Student: One arginine stands out on this target, on a strand beside a patch of greasy side chains. The target is a ribonucleoprotein from a Desulfurococcaceae archaeon.

Its sequence: MGDSVSEATRRLRQELYSLLDRVVVIRLSDGSRYEGKLKGIDVDGLTLHAVLEDVRDSSGNEIPKVFISGSRISEIILKEKAVFNAKEFAAYVVDRLKVRPDAVKIDEILNAVRFLDRYVVSEKGVEGSGPFAEKLYSVWQEYMESKSKPRTSVS

The starting 90-residue minibinder: SSEALFELNRLLRDPSVSPAQKIRAIEEFLRQAARDIAAGASDLGNPPLMVDIVADMAEDFFRNNGDDPRARRRINRRMRRLRRQIERLQ

Modelled complex:
């Protein structure tokens, strides 16, 4: 059995590195917050100095990039939990299945797409059964994968 | 137009419509779909998917309204014939 502190530190570093290129909220000890894409974080020394891009502060100001001292960070919160957008998915599914646009209705209150008032697609997946529901589920998986995985250009 | 599929789904879920009327509505939809496809039209813009959706509707109907083996057989036969028609037009 190795050093359990070393194992816990290794897991923490892995979790922190997994936040790179994802949208987070960083809350500071003074209560202020910054929301943006995490582009850097110092995990080796656990100083947690961080850099965000495309940032919005708690006052609504848009900031291209901010460096945050790790000693001021209270919380790092992953924001990218709900990437499903019903309006966007409605357009996506119409194009992918080559169906008429009037086959879908957008429920903005529930953030869902109703297909022929019979199938419901949301962040939770597809409600409905049968061969068409299975096709819709495949389309939903493809859509969700495209939204939850960062795409890195090889340059 | 997708309106006919919306109307069929709405009718099948309407408790004031008798099971016999619902069966006739499914059969009439399938007859009209065959004519539309022969004329180069499609309710959904994607005939194979339209048939899959009607199959789901019909199966839900028979599950919820009691079995009618003769009606189920007629509807399934019409759907198989419609699928073959769609395949020939590729």
């Amino acid at each position: 059995m190795g050093d359990s502190v070393s194992e816990a530190t290794r897991r923490l570093r892995q979790e922190l590195y997994s936040l790179l290129d994802r949208v987070v909220v960083i809350r500071l000890s003074d209560g202020s917050r910054y929301e943006g894409k995490l582009k850097g974080i110092d995990v080796d020394g656990l100083t947690l100095h961080a850099v965000l891009e495309d940032v919005r502060d708690s006052s609504g100001n848009e900031i291209p990039k901010v460096f945050i001292s790790g000693s001021r960070i209270s919380e790092i919160i992953l924001k990218e939990k709900a990437v499903f957008n019903a309006k966007e998915f409605a357009a996506y599914v119409v194009d992918r299945l080559k169906v008429r646009p009037d086959a879908v209705k957008i429920d903005e209150i529930l953030n869902a797409v109703r297909f022929l008032d019979r199938y419901v697609v949301s962040e939770k997946g597809v409600e409905g059964s049968g061969p068409f529901a299975e096709k819709l589920y495949s389309v939903w998986q493809e859509y969700m994968e495209s939204k939850s995985k960062p795409r890195t250009s090889v340059s | 137009s997708s309106e006919a599929l919306f109307e069929l789904n709405r009718l099948l879920r309407d408790p004031s419509v008798s099971p016999a009327q619902k069966i006739r509505a499914i059969e009439e939809f399938l007859r009209q779909a065959a004519r539309d496809i022969a004329a180069g039209a499609s309710d959904l813009g994607n005939p194979p998917l339209m048939v899959d959706i009607v199959a789901d509707m019909a199966e839900d109907f028979f599950r919820n309204n009691g079995d009618d083996p003769r009606a189920r057989r007629r509807i399934n036969r019409r759907m198989r014939r419609l699928r073959r028609q769609i395949e020939r037009l590729q």

Tutor: That is the target's Arg118, which meets the binder's Asn9, Asp56, Met57 and Asp60. Here, residues numbered above 90 are the target's, and the rest are the binder's. Every structure and change in binding is computed, not measured. Each candidate is compared with the parent, the best design so far.

Student: How does Ser2 to Tyr with Arg13 to Lys look for binding?

Tutor: Poor; predicted binding deteriorates sharply. Ser2, at the binder's N-terminus, hydrogen-bonds to Asp102, and Arg13 in helix 1 to the Asp117 backbone. The candidate has no reliable placement, so neither tyrosine's bulk nor lysine's shorter reach can be singled out.

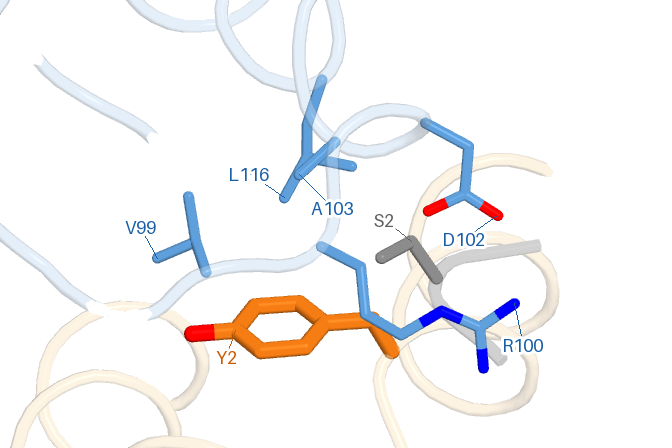
Ser2 to Tyr near the target's Asp102 and Ala103, with the old side chain gray, the new one orange and target residues blue. Here and below, any dashes link polar atoms that lie close in one sampled model; the description keeps to bonds found in a majority of the models.

Student: Do Ser1 to Gln and Phe6 to Met leave affinity intact?

Tutor: Yes, predicted affinity is about intact, and the parent stays. Position 1 only grazes Arg100 either way. Phe6, in helix 1, lies against Ala103, Lys105, Leu116 and Asp117; methionine keeps only Leu116. A new hydrogen bond from Asn9 to the Asp117 backbone may compensate.

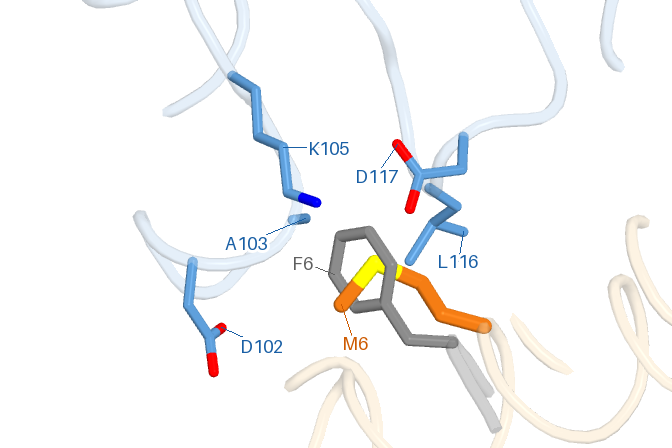
Phe6 to Met beside the target's Lys105 and Leu116.

Student: State whether Phe6 to Ile with Asn46 to Gln is favourable or unfavourable.

Tutor: Strongly unfavourable in the prediction, with no trustworthy complex. Isoleucine replaces a flat ring with a branched chain, and glutamine lengthens a loop residue that hydrogen-bonds to the Leu97 backbone. Either could spoil the fit.

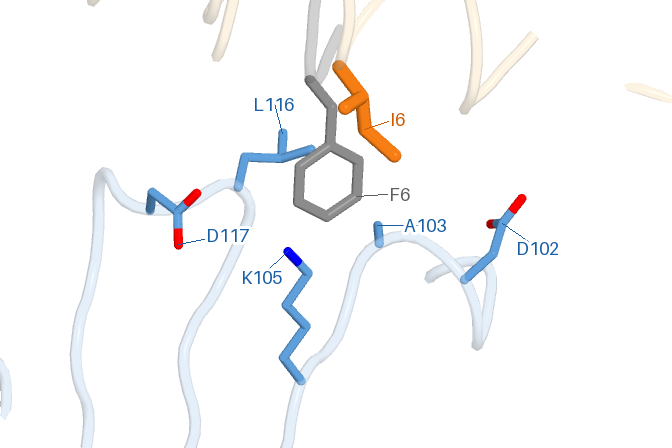
Phe6 to Ile near the target's Ala103 and Leu116.

Student: Do Asp43 to Ala and Leu49 to Val make it bind better?

Tutor: Yes, predicted binding goes up, and this becomes the parent. Loop position 43 hardly meets Arg100 before or after. In helix 3, Leu49 touched Leu97, Phe132 and Lys135; valine touches Val99 and Phe132, while Leu44 gains Leu116. The hydrophobic surfaces may settle together differently, but neither edit is isolated.

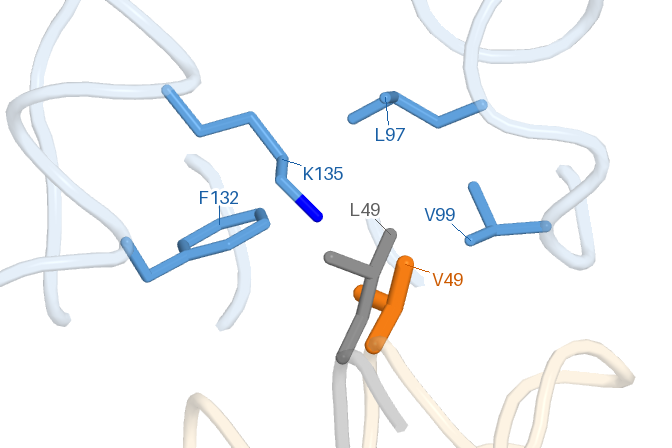
Leu49 to Val among the target's Leu97, Val99 and Phe132.

Student: Is Ser1 to Gln with Met57 to Ile a gain or a loss?

Tutor: Seemingly a large loss in modelled binding. Position 57, in helix 3, still rests on Arg118, but Ser2 loses contact with Asp102 and Ala103. Gln1 was tolerated earlier, so suspicion falls on isoleucine, which is stiffer than methionine.

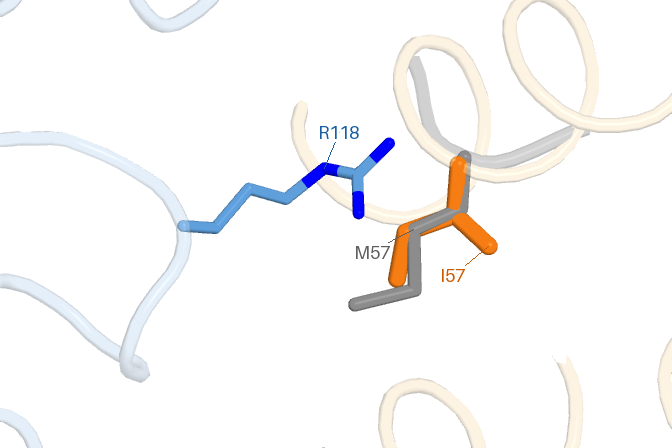
Met57 to Ile against the target's Arg118.

Student: Can Asn9 to Thr with Asp56 to His be regarded as beneficial?

Tutor: No, it is predicted to be very detrimental. Asn9, in helix 1, hydrogen-bonded to Arg118, which threonine merely touches. Asp56, in helix 3, bonded to Arg118, Tyr119 and the Phe132 backbone; histidine turns toward Ser129, Gly130 and Pro131. Its new bonds to Ser129 apparently cannot replace that network.

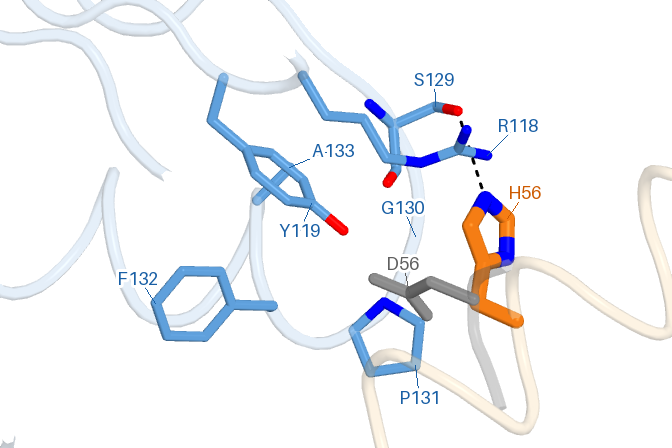
Asp56 to His near the target's Arg118, Tyr119 and Ser129.

Student: How do Ser2 to Trp and Phe6 to Trp look?

Tutor: Poor; computed binding falls steeply, and no dependable binding mode emerges. Ser2 bonded to Asp102, and Phe6 sat close by on Ala103. Two large indole rings may crowd that corner.

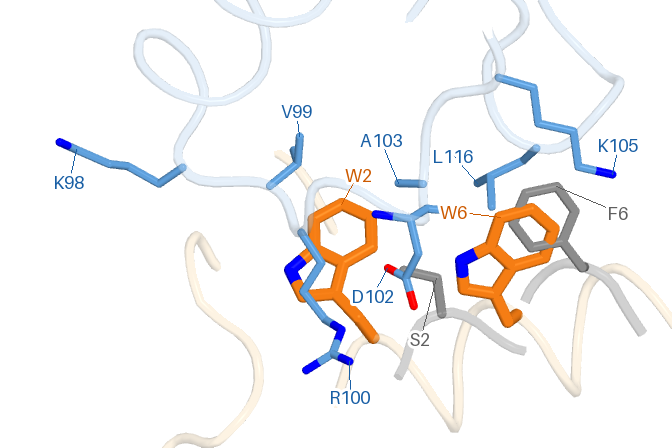
Ser2 to Trp and Phe6 to Trp around the target's Asp102, Ala103 and Leu116.

Student: Do Asp52 to Glu and Ile53 to Val leave affinity intact?

Tutor: Predicted affinity actually increases, and both edits carry forward. Both are in helix 3. Glutamate keeps aspartate's salt bridge to Lys135 and adds packing against Lys135 and Phe132, plausibly through its extra methylene. Valine gives up Phe115 but retains Leu116 and Phe132. Their separate shares are unknown.

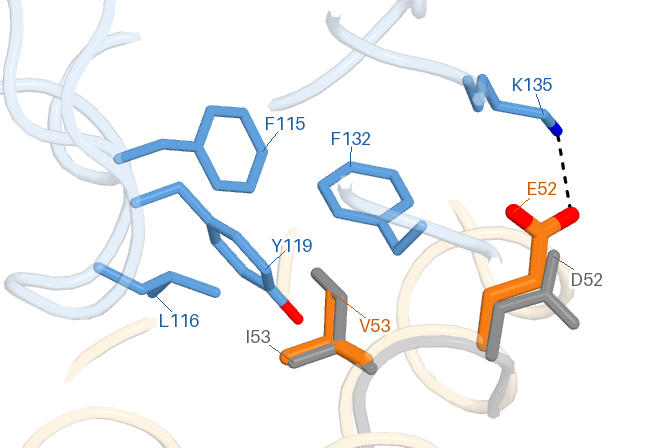
Asp52 to Glu and Ile53 to Val by the target's Leu116, Phe132 and Lys135.

Student: Is Ser2 to Glu with Phe6 to Trp favourable or unfavourable?

Tutor: Very unfavourable, as modelled. Glu2 gains a salt bridge to Arg100, but trades serine's hydrogen bond to Asp102 for a likely repulsion between acids. Trp6 loses Ala103, and Arg13 lets go of the Asp117 backbone.

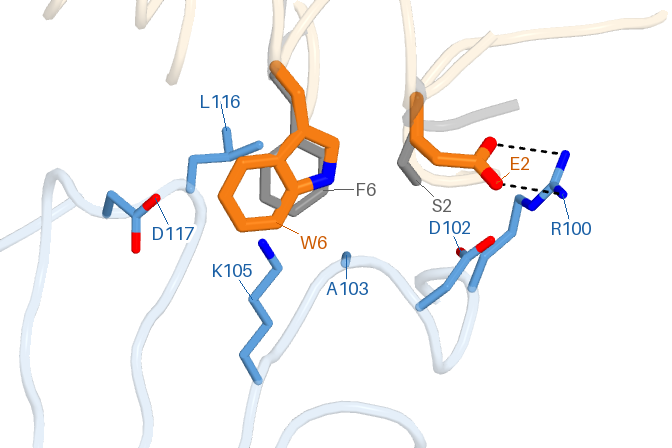
Ser2 to Glu and Phe6 to Trp near the target's Arg100, Asp102 and Lys105.

Student: Do Phe6 to Leu and Glu52 to Phe improve binding?

Tutor: No, it is predicted to bind worse. Leucine keeps Leu116 and Asp117 but misses Ala103 and Lys105. Phe52 lies against Pro131, Phe132 and Lys135, yet cannot form the salt bridge, so extra hydrophobic surface may be a poor trade here.

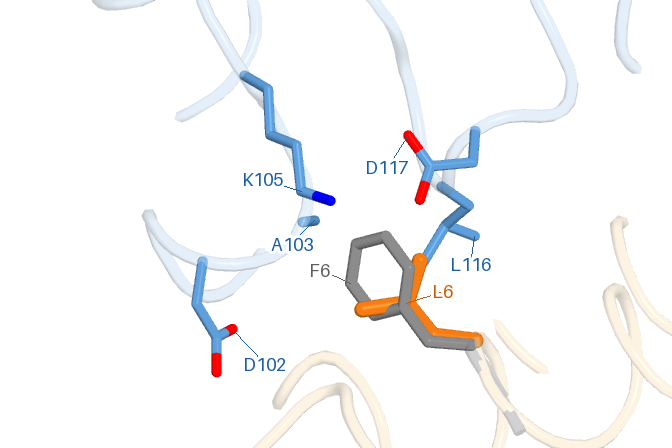
Phe6 to Leu near the target's Leu116 and Asp117.

Student: Would you call Phe6 to Tyr with Leu44 to Ala a gain or a loss?

Tutor: A heavy predicted loss. Tyrosine touches only Lys105 and Leu116. Leu44, in the loop, packed against Val99 and Leu116 and made a backbone-to-backbone hydrogen bond with Arg100. Alanine holds none of these, suggesting that the side chain helps seat the loop.

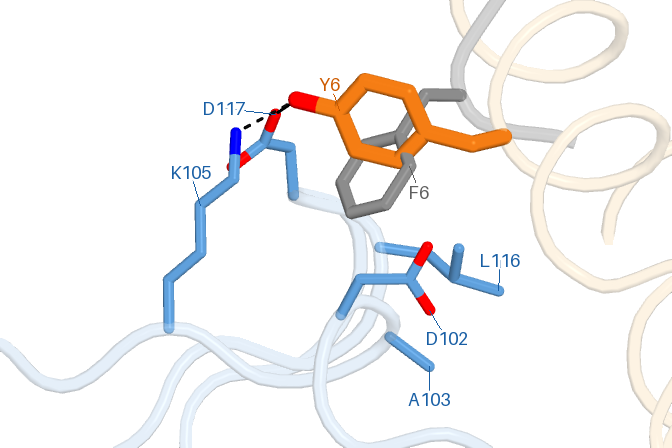
Phe6 to Tyr beside the target's Lys105 and Leu116.

Student: Is Phe6 to Asn with Asn46 to Arg beneficial?

Tutor: No, it is computed to be highly detrimental, leaving no credible docking. Asparagine removes the ring that covered Leu116, and arginine is a long, charged substitute for the amide bonded to the Leu97 backbone. Their effects cannot be separated.

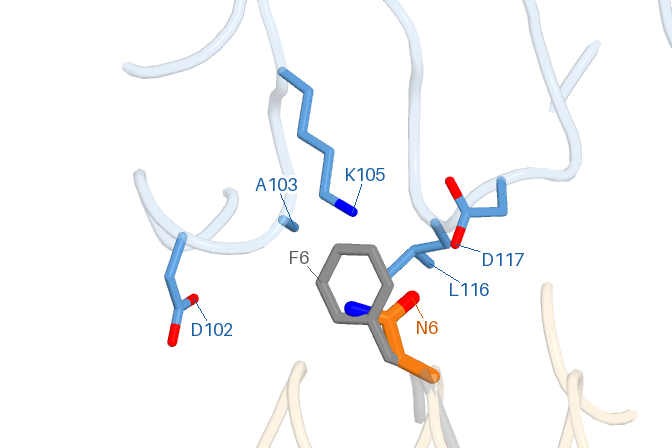
Phe6 to Asn near the target's Leu116 and Asp117.

Student: How do Val49 to Leu and Val53 to Ile look?

Tutor: Unremarkable, with predicted binding about unchanged, so the valines stay. Leu49 returns to Leu97, Phe132 and Lys135, and Ile53 touches the same partners as valine. Since this undoes two earlier edits, those gains may owe more to Ala43 and Glu52, though that is only an inference.

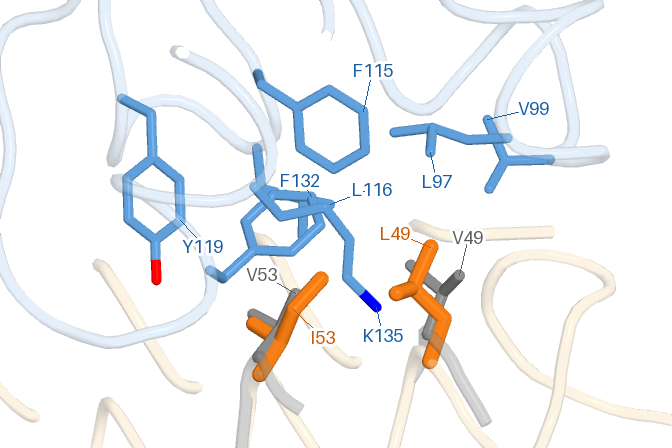
Val49 to Leu and Val53 to Ile around the target's Leu97, Leu116 and Phe132.

Student: Do Asn9 to Ile and Ala43 to Phe leave affinity intact?

Tutor: No, predicted affinity drops severely. Isoleucine touches Leu116, but cannot make Asn9's hydrogen bonds to Arg118 and the Asp117 backbone. Phe43 finds no lasting partner, and Phe6 loses Ala103 and Lys105. As with threonine, losing the amide at 9 is a plausible cause.

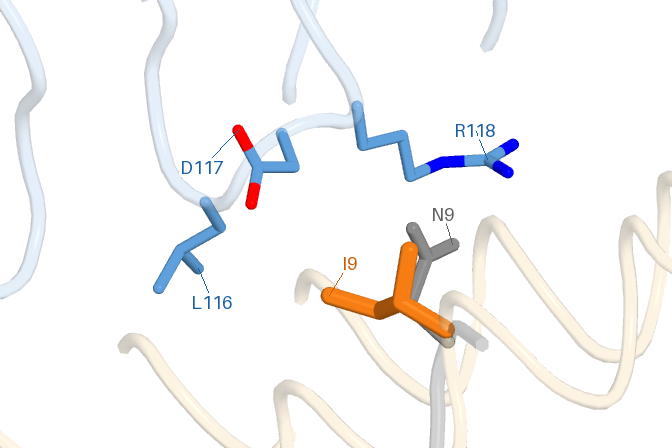
Asn9 to Ile by the target's Leu116, Asp117 and Arg118.

Student: State whether Gly45 to Leu with Glu52 to Lys is favourable.

Tutor: Strongly unfavourable by prediction, and the binder's position becomes uncertain. Gly45 brushes Lys98 and Arg100 from a loop that may need its flexibility. Lys52 would put a positive charge where glutamate paired with Lys135.

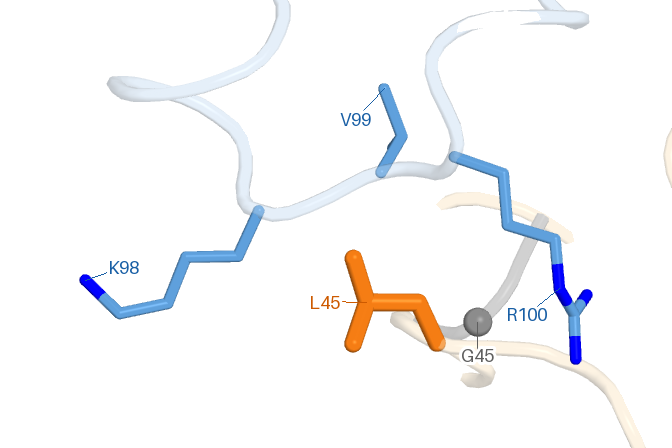
Gly45 to Leu, with the candidate overlaid on the parent's pose, near the target's Lys98, Val99 and Arg100.

Student: Do Phe6 to Tyr and Glu87 to Ala make it bind better?

Tutor: Yes, modelled binding goes up, giving a new parent. Tyrosine keeps phenylalanine's packing on Lys105, Leu116 and Asp117, and adds hydrogen bonds to the backbones of Asp102 and Ala103. Position 87, in helix 4, has no steady contact either way, so tyrosine is the likelier contributor. That also points to Ala44 as the trouble in the earlier tyrosine candidate.

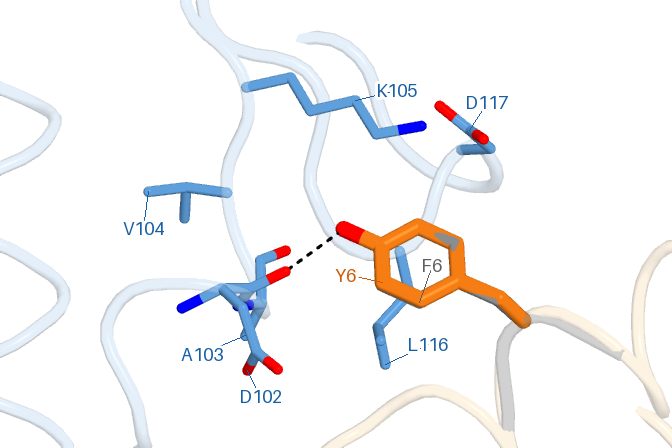
Phe6 to Tyr beside the target's Asp102, Ala103 and Leu116.

Student: Is Leu44 to Phe with Met57 to Ala a gain or a loss?

Tutor: Seemingly a loss in computed binding. Phe44 keeps leucine's contacts with Val99, Ala103, Leu116 and Arg100, and Ala57 still touches Arg118. Asp56 loses its bond to Arg118, but the contacts otherwise explain little.

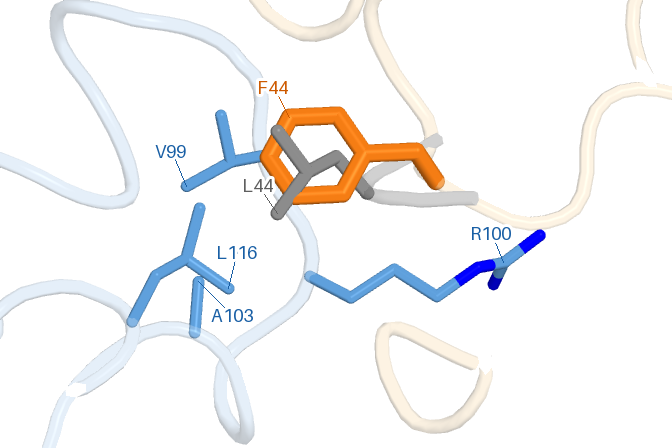
Leu44 to Phe among the target's Val99, Ala103 and Leu116.

Student: Can Gly45 to Asn with Asp60 to Asn be regarded as beneficial?

Tutor: No, it is predicted to be severely detrimental, with no convincing complex. Asp60, in helix 3, forms a salt bridge with Arg118 and a hydrogen bond to Ser129; asparagine removes the charge. The loop also loses its glycine, so the cause remains open.

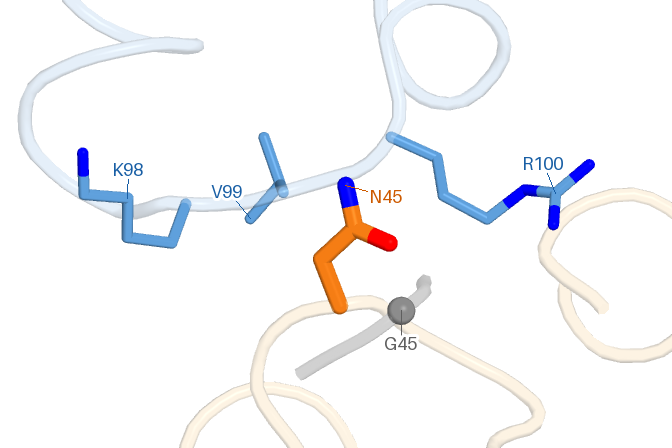
Gly45 to Asn near the target's Lys98 and Arg100.

Student: Which design is best overall?

Tutor: The one carrying Phe6 to Tyr, Asp43 to Ala, Leu49 to Val, Asp52 to Glu, Ile53 to Val and Glu87 to Ala. It is predicted to bind far better than the start, with a confidently modelled interface.

Its sequence: SSEALYELNRLLRDPSVSPAQKIRAIEEFLRQAARDIAAGASALGNPPVMVEVVADMAEDFFRNNGDDPRARRRINRRMRRLRRQIARLQ

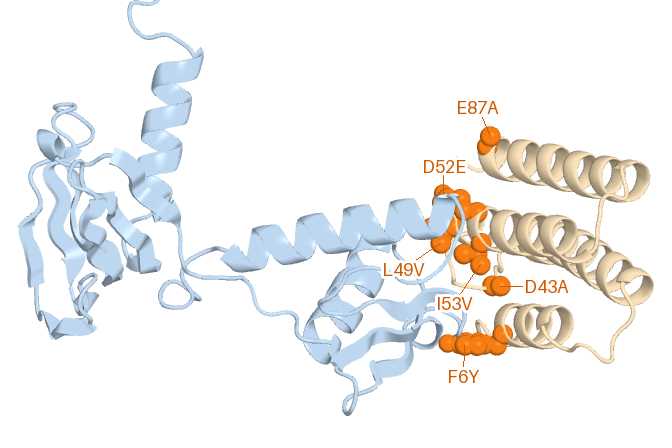
The whole final complex, with the target pale blue, the binder pale orange and side chains that differ from the start as orange spheres.

Student: So what does this target want from a binder?

Tutor: The predictions favour a hydrophobic centre with well-matched polar partners around it. Leu44 and medium aliphatic side chains at 49 and 53 cover Val99, Leu116 and Phe132. Tyr6 packs on Leu116 while bonding to target backbone. Arg118 is best served by Asn9, Asp56, Asp60 and a flexible Met57, and Lys135 by glutamate at 52. At the edges, Ser2, Arg13 and Asn46 supply hydrogen bonds, and position 45 is best left as glycine.

The predictions disfavour bulk or negative charge at 2, tryptophan at 6, trimming Leu44, and removing the polar partners of Arg118 or Lys135. Because the edits came in pairs, these preferences for single positions remain inferences.